Substitutions in a minibinder against an aromatic-ring-hydroxylating dioxygenase beta subunit

The target, the dioxygenase beta subunit: MLSEIEQFLYREARLLDERRWEDWINLFADDGYYWVPAYPDQEDPYKNVSIFFDDKELMTTRLNRLNHPDIHAQKPASRTLHVVSNIEISNEHDVEGEILVYSTLQMMEFRLDKQTSYGGRAQHLLREKDGGFELAWKRVDLINCDGVFEPLAIPF

The starting binder, 70 residues long: MTEEEKKEKENRLAQNNMGILIEAMEEKQSEKAEKYKQSKEFEDFLEKLAKGDYDIETLNEKRKIFRKYI

Predicted structure:
Amino acid sequence: MLSEIEQFLYREARLLDERRWEDWINLFADDGYYWVPAYPDQEDPYKNVSIFFDDKELMTTRLNRLNHPDIHAQKPASRTLHVVSNIEISNEHDVEGEILVYSTLQMMEFRLDKQTSYGGRAQHLLREKDGGFELAWKRVDLINCDGVFEPLAIPF
Amino acid sequence: MTEEEKKEKENRLAQNNMGILIEAMEEKQSEKAEKYKQSKEFEDFLEKLAKGDYDIETLNEKRKIFRKYI
């Protein structure tokens, strides 16, 4: 169980670093979403503005901009490295067919001769499906979520 | 971070998030969505969004409305 979950999280990180946006979005269930709160104590994405709060269609729209030829000519593509650590299955989520996973995330981005580092705590809610998993939602609590940083287009 | 800096960041996030919703509406190329974008209601909201003159409940309401065209 844990090994299969680790492989899922490591594959997600690889998809993101390889800029395989469609493959990453396809990890999500049809009703899945991606949430990055803008405040450290935010419990509800509808009570405050978030850095990201996207369903699959909005994830698609946001990420299609990164692959558009006209935009690519104006902005060099970022190179990223996602490092996933401290993977732990929650014992506080007692819902059949669902698995809540905690992890620690580091992401380095190199763009325009500048490297920027981000760190956060991630939560993945996995649903068992056809002998594998689909992602019901992903949440990333950045340690600098309420700080000032450049707008990010690339998912954590 | 000061309260003023927090508000400025919140406004930038709201503007960006609403902009993605609007872009998703445009990608559908729906006649219904194009008519809605010409409405006074939509134009008034864009002006308030640019000024930071909104609350979270207004943003959530517009998210629901814009989703109808996506």

In the starting model, the binder's first helix ran from the target loops carrying Y39, V49 and C145 to a target helix bearing L58, T61, R62 and R65. Its fourth helix met target Y46 through V49, F53 and the acidic pair D55 and E57. All structures and binding effects here were computed and would need confirming by experiment. Each mutant was made from, and compared with, the best design so far, the incumbent.

The L13->R mutant was dropped, as it was predicted to bind far worse. In the first helix, binder L13 had rested against target V49 and I51, and with arginine the model found no reliable placement. Forcing a charge onto that hydrophobic patch was the likely problem.

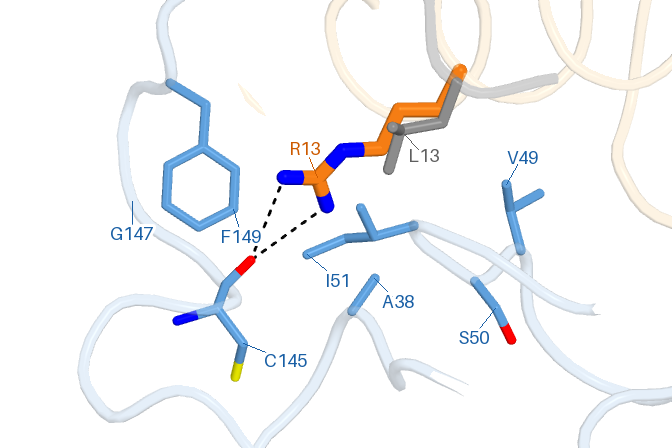
L13->R near target V49 and I51, with the old side chain gray, the new one orange and target residues blue. The close-ups each come from a single predicted structure, whose polar contacts are dashed; the text follows the consensus of the predictions, so the two can differ.

The binder's last residue was changed, I70->N, and the predicted outcome was about the same. Isoleucine had leaned on target E57, whereas asparagine only grazed target D55 and E57, and binder E27 stopped packing against target T61. These contacts apparently counted for little, and the incumbent stayed.

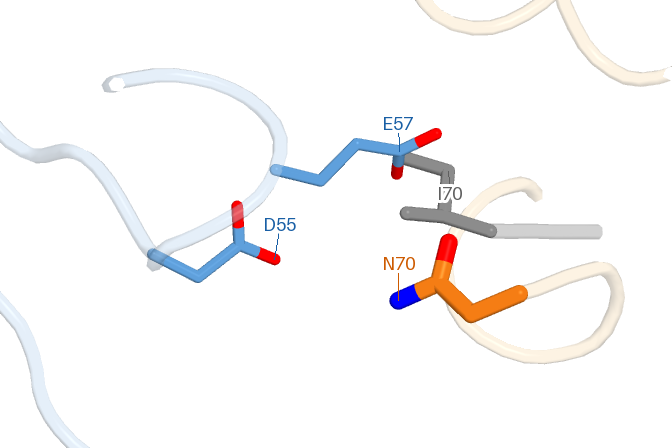
I70->N beside target D55 and E57.

When I56->E was made, predicted binding went down sharply. Binder I56, in the fourth helix, had covered target K47, N48 and V49, which glutamate hardly reached. Binder A24 and N60 also lost their packing on target T61 and Y46, respectively. This loop seemed to need a nonpolar surface against it, despite its lysine.

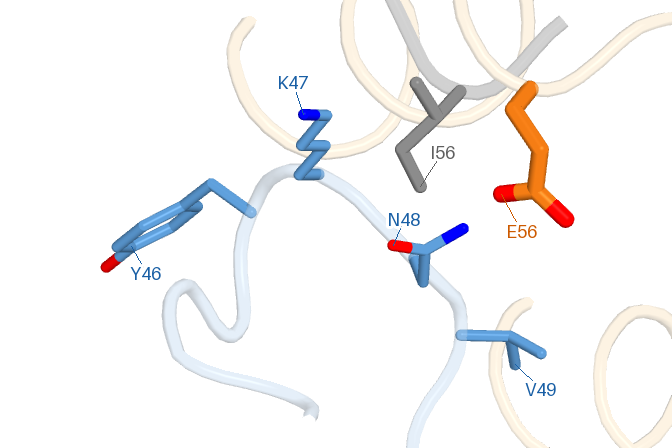
I56->E at the target loop from Y46 to V49.

The call for L13->E was that computed binding was far down. Leucine's contacts with target V49 and I51 gave way to a complex that could not be modelled confidently. Since both charges failed here, the loss of hydrophobic packing was a better explanation than the sign of the charge.

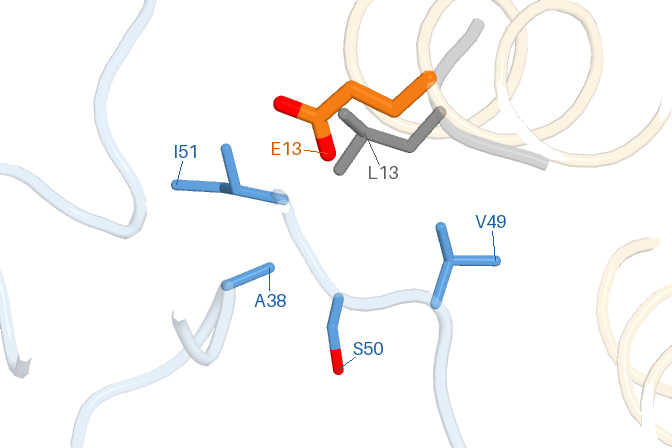
L13->E with target A38, V49, S50 and I51.

In the screen, M25->L was predicted to weaken binding. Neither side chain made steady contact with the target from this first-helix position. Nearby, binder E23, A24 and E27 lost interactions with target T61, although E27 gained a salt bridge to target R65. Any effect was presumably indirect.

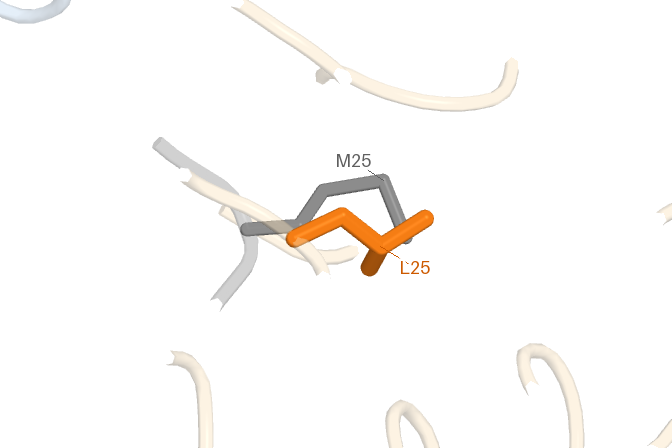
M25->L, with no target residue close enough to be drawn.

With I20->E installed, the binder was predicted to be much inferior. Binder I20 had nestled against L58, T61 and R62 on the target helix. Glutamate traded that for a salt bridge to target R62, and neighbouring binder residues lost contacts with target T61. An ion pair apparently could not repay the lost nonpolar packing.

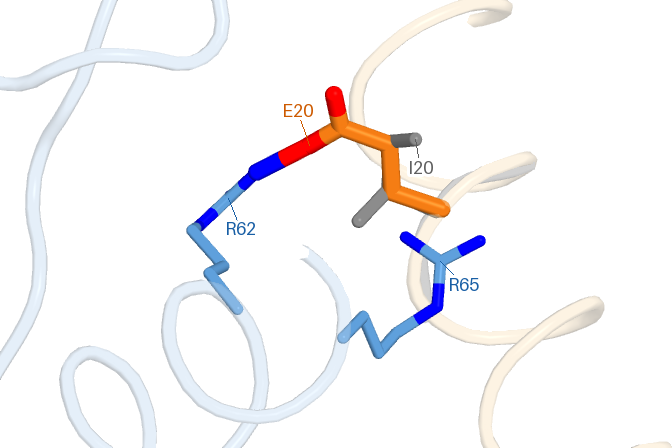
I20->E near target R62 and R65.

The A24->T mutant was a keeper, predicted to bind better, and became the incumbent. In the first helix, binder A24 had simply touched target T61. Threonine hydrogen bonded to that residue and packed against target L58, while binder E27 gave up its packing on target T61. Having both a hydroxyl and a methyl probably suited this partly polar surface.

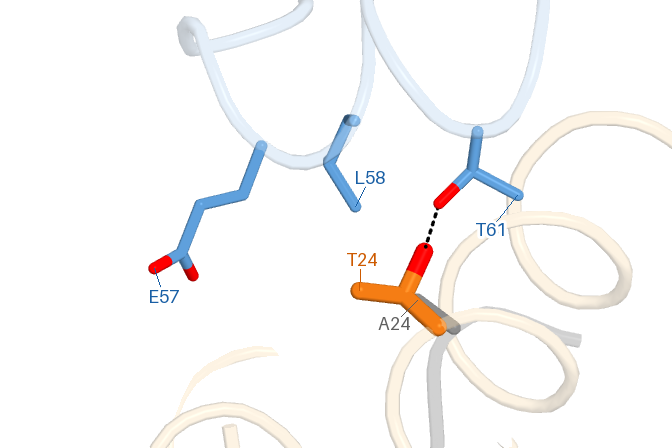
A24->T with target E57, L58 and T61.

The next change was K6->R, and the predicted outcome was a decline. Binder K6, early in the first helix, had no steady partner, while arginine lay against target Y39 and hydrogen bonded to it through backbone. However, binder I20 and L21 came off target L58, and I20 off target T61, which may have outweighed the gain.

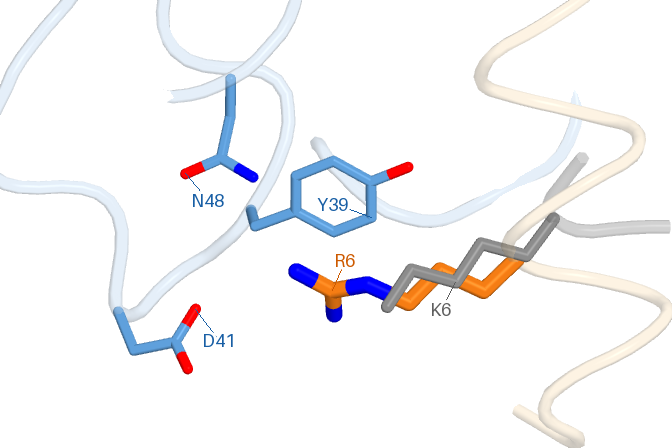
K6->R near target Y39, D41 and N48.

When K9->Y was made, predicted binding went up, and the substitution joined T24 in the incumbent. Binder K9 had hydrogen bonded to the backbone of target C145 and G147. Tyrosine bonded to the backbone of target A38 and C145 and packed against both, plus target Y39 and D146. Binder E10 and L13 gained packing too, although I20 lost some. The ring plausibly filled the space between two target loops while still offering a hydrogen bonding group.

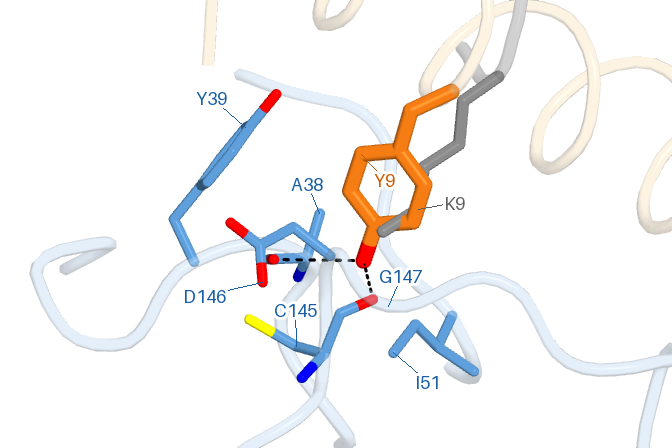
K9->Y among target A38, Y39, C145 and D146.

For N17->V, the call was a steep fall in predicted binding. Binder N17, midway along the first helix, had hydrogen bonded to the backbone of target S50. Valine's side chain cannot do that and merely brushed target V49. The missing bond was the likely cause, along with packing lost by binder L13, R63 and R67.

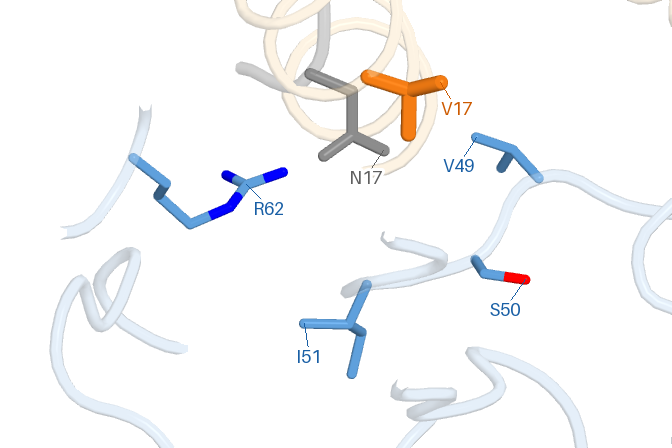
N17->V with target V49, S50, I51 and R62.

The calculations had M1->H weakening binding. The binder's first residue moved from target D146 to target V148, and binder Y9 lost its hydrogen bond to target A38 and its packing on target A38 and Y39. Disturbing the tyrosine may have mattered more than the terminal contact itself.

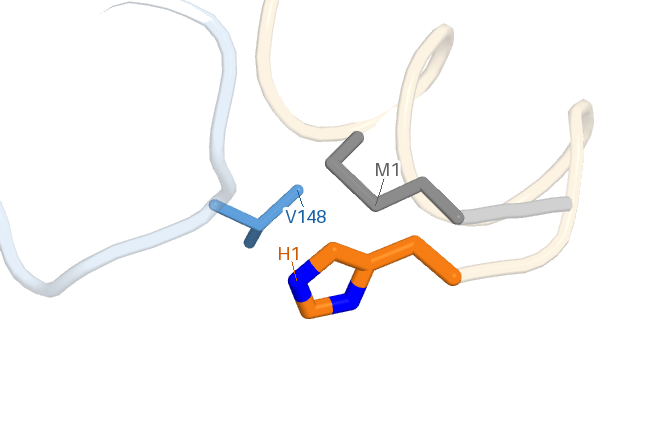
M1->H beside target V148.

With R67->K installed, the binder was predicted to be about equivalent, so arginine stayed. From the fourth helix, binder R67 had formed salt bridges with target D55 and E57 and lain against target L58. Lysine kept the target D55 and L58 contacts, suggesting that a positive charge could serve without bridging both acids.

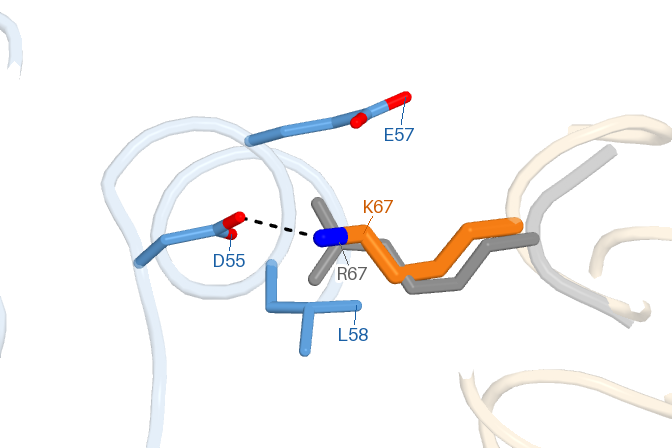
R67->K with target D55, E57 and L58.

The L13->E mutant, now made alongside Y9 and T24, was dropped again for far worse predicted binding. Leucine had by then been contacting target A38 as well as V49 and I51, and glutamate once more left no trustworthy pose. The gains elsewhere did not make this position dispensable.

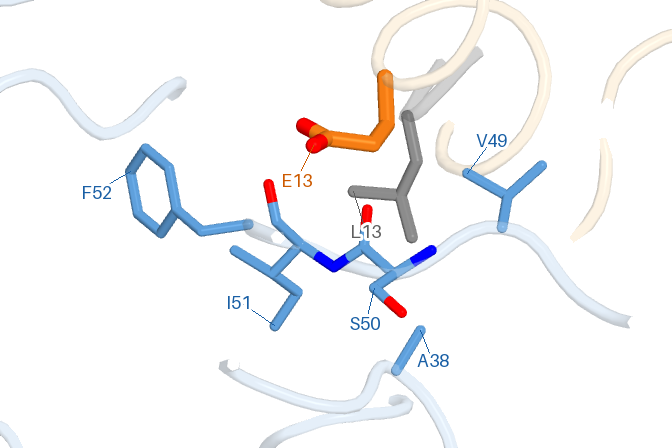
L13->E near target A38 and V49 through F52.

Another change was R67->E, and the computed outcome was a large decline. The salt bridges to target D55 and E57 disappeared, and glutamate instead packed against and hydrogen bonded to target Y46. Binder Y9 also lost hold of target A38. Given that lysine was tolerated, repulsion from the acidic pair was the natural reading.

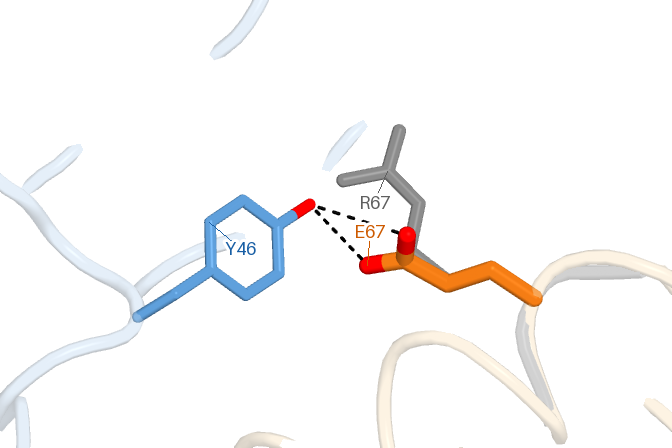
R67->E beside target Y46.

When E10->K was made, predicted binding went far down. In the first helix, binder E10 had hydrogen bonded to target Y39 and packed against target Y39 and V49. Lysine kept the packing but bonded to the backbone of target A38 and C145, the partners of binder Y9. The pose shifted and Y9 lost target A38, suggesting competition for the same spot.

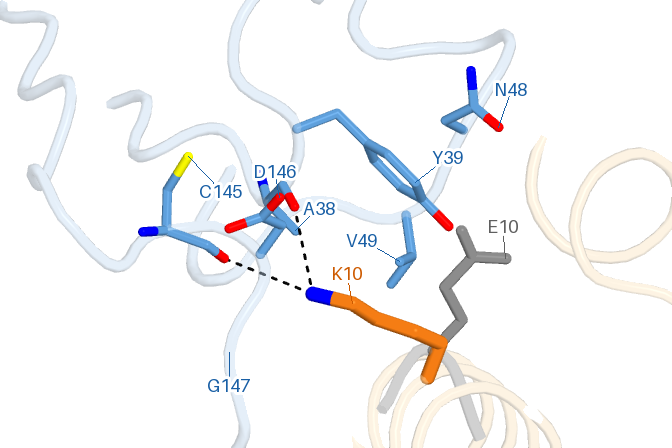
E10->K among target A38, Y39, V49 and C145.

The call for E10->S was that modelled binding was also far down. Serine scarcely reached target Y39 and V49, and glutamate's hydrogen bond was gone. Binder Y9 lost its bond to target A38, and binder L13 its packing there. With lysine long but positive and serine polar but short, the position seemed to need both reach and a suitable acceptor.

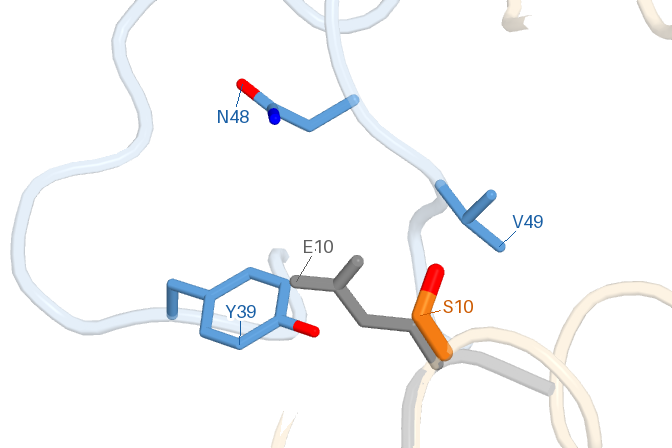
E10->S with target Y39, N48 and V49.

In the screen, R12->Q was predicted to weaken binding. Binder R12, in the first helix, had only skimmed target G147 and F149, and glutamine made no steady contact, so direct contacts explained little. Binder Y9 losing target A38, and binder M1 losing target D146, hinted at an indirect effect.

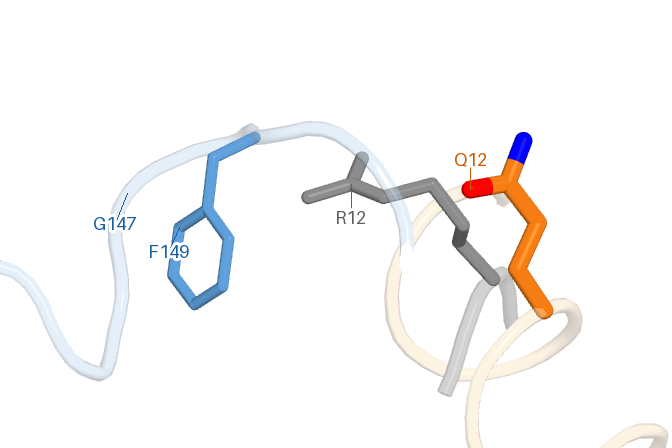
R12->Q near target G147 and F149.

The best design was K9->Y/A24->T, predicted to bind far better than the start, with a confidently modelled interface: MTEEEKKEYENRLAQNNMGILIETMEEKQSEKAEKYKQSKEFEDFLEKLAKGDYDIETLNEKRKIFRKYI

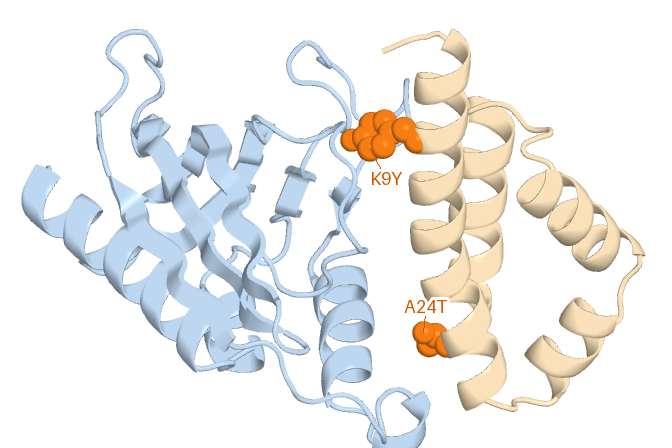
The final complex, with the target pale blue, the binder pale orange and the side chains of K9->Y/A24->T as orange spheres.

Overall, the predictions favored a first helix fitted closely to the target's loops. That meant binder Y9 between target A38 and C145, binder E10 reaching target Y39, a hydrophobic binder L13 on target V49 and I51, and binder N17 bonding to the backbone of target S50. Against the target helix they favored nonpolar I20 and small, hydroxyl-bearing T24 on the binder. In the final model, T24 packed against target T61 and hydrogen bonded to target R65, which also met binder I20 and formed salt bridges with binder E23 and E27.

On the binder's fourth helix, the models favored hydrophobic I56 against target K47 and N48, and arginine or lysine at position 67 facing target D55. Binder N60 and R63 bonded to the target backbone but were never varied. The substitutions to avoid, by these predictions, were either charge at binder position 13, an acid at 20, 56 or 67, and those that removed the hydrogen bonds of binder E10 or N17. Even binder positions 1, 6, 12 and 25, with little or no direct contact, fared better unchanged, and a new contact was no guarantee of better predicted binding when established ones were lost.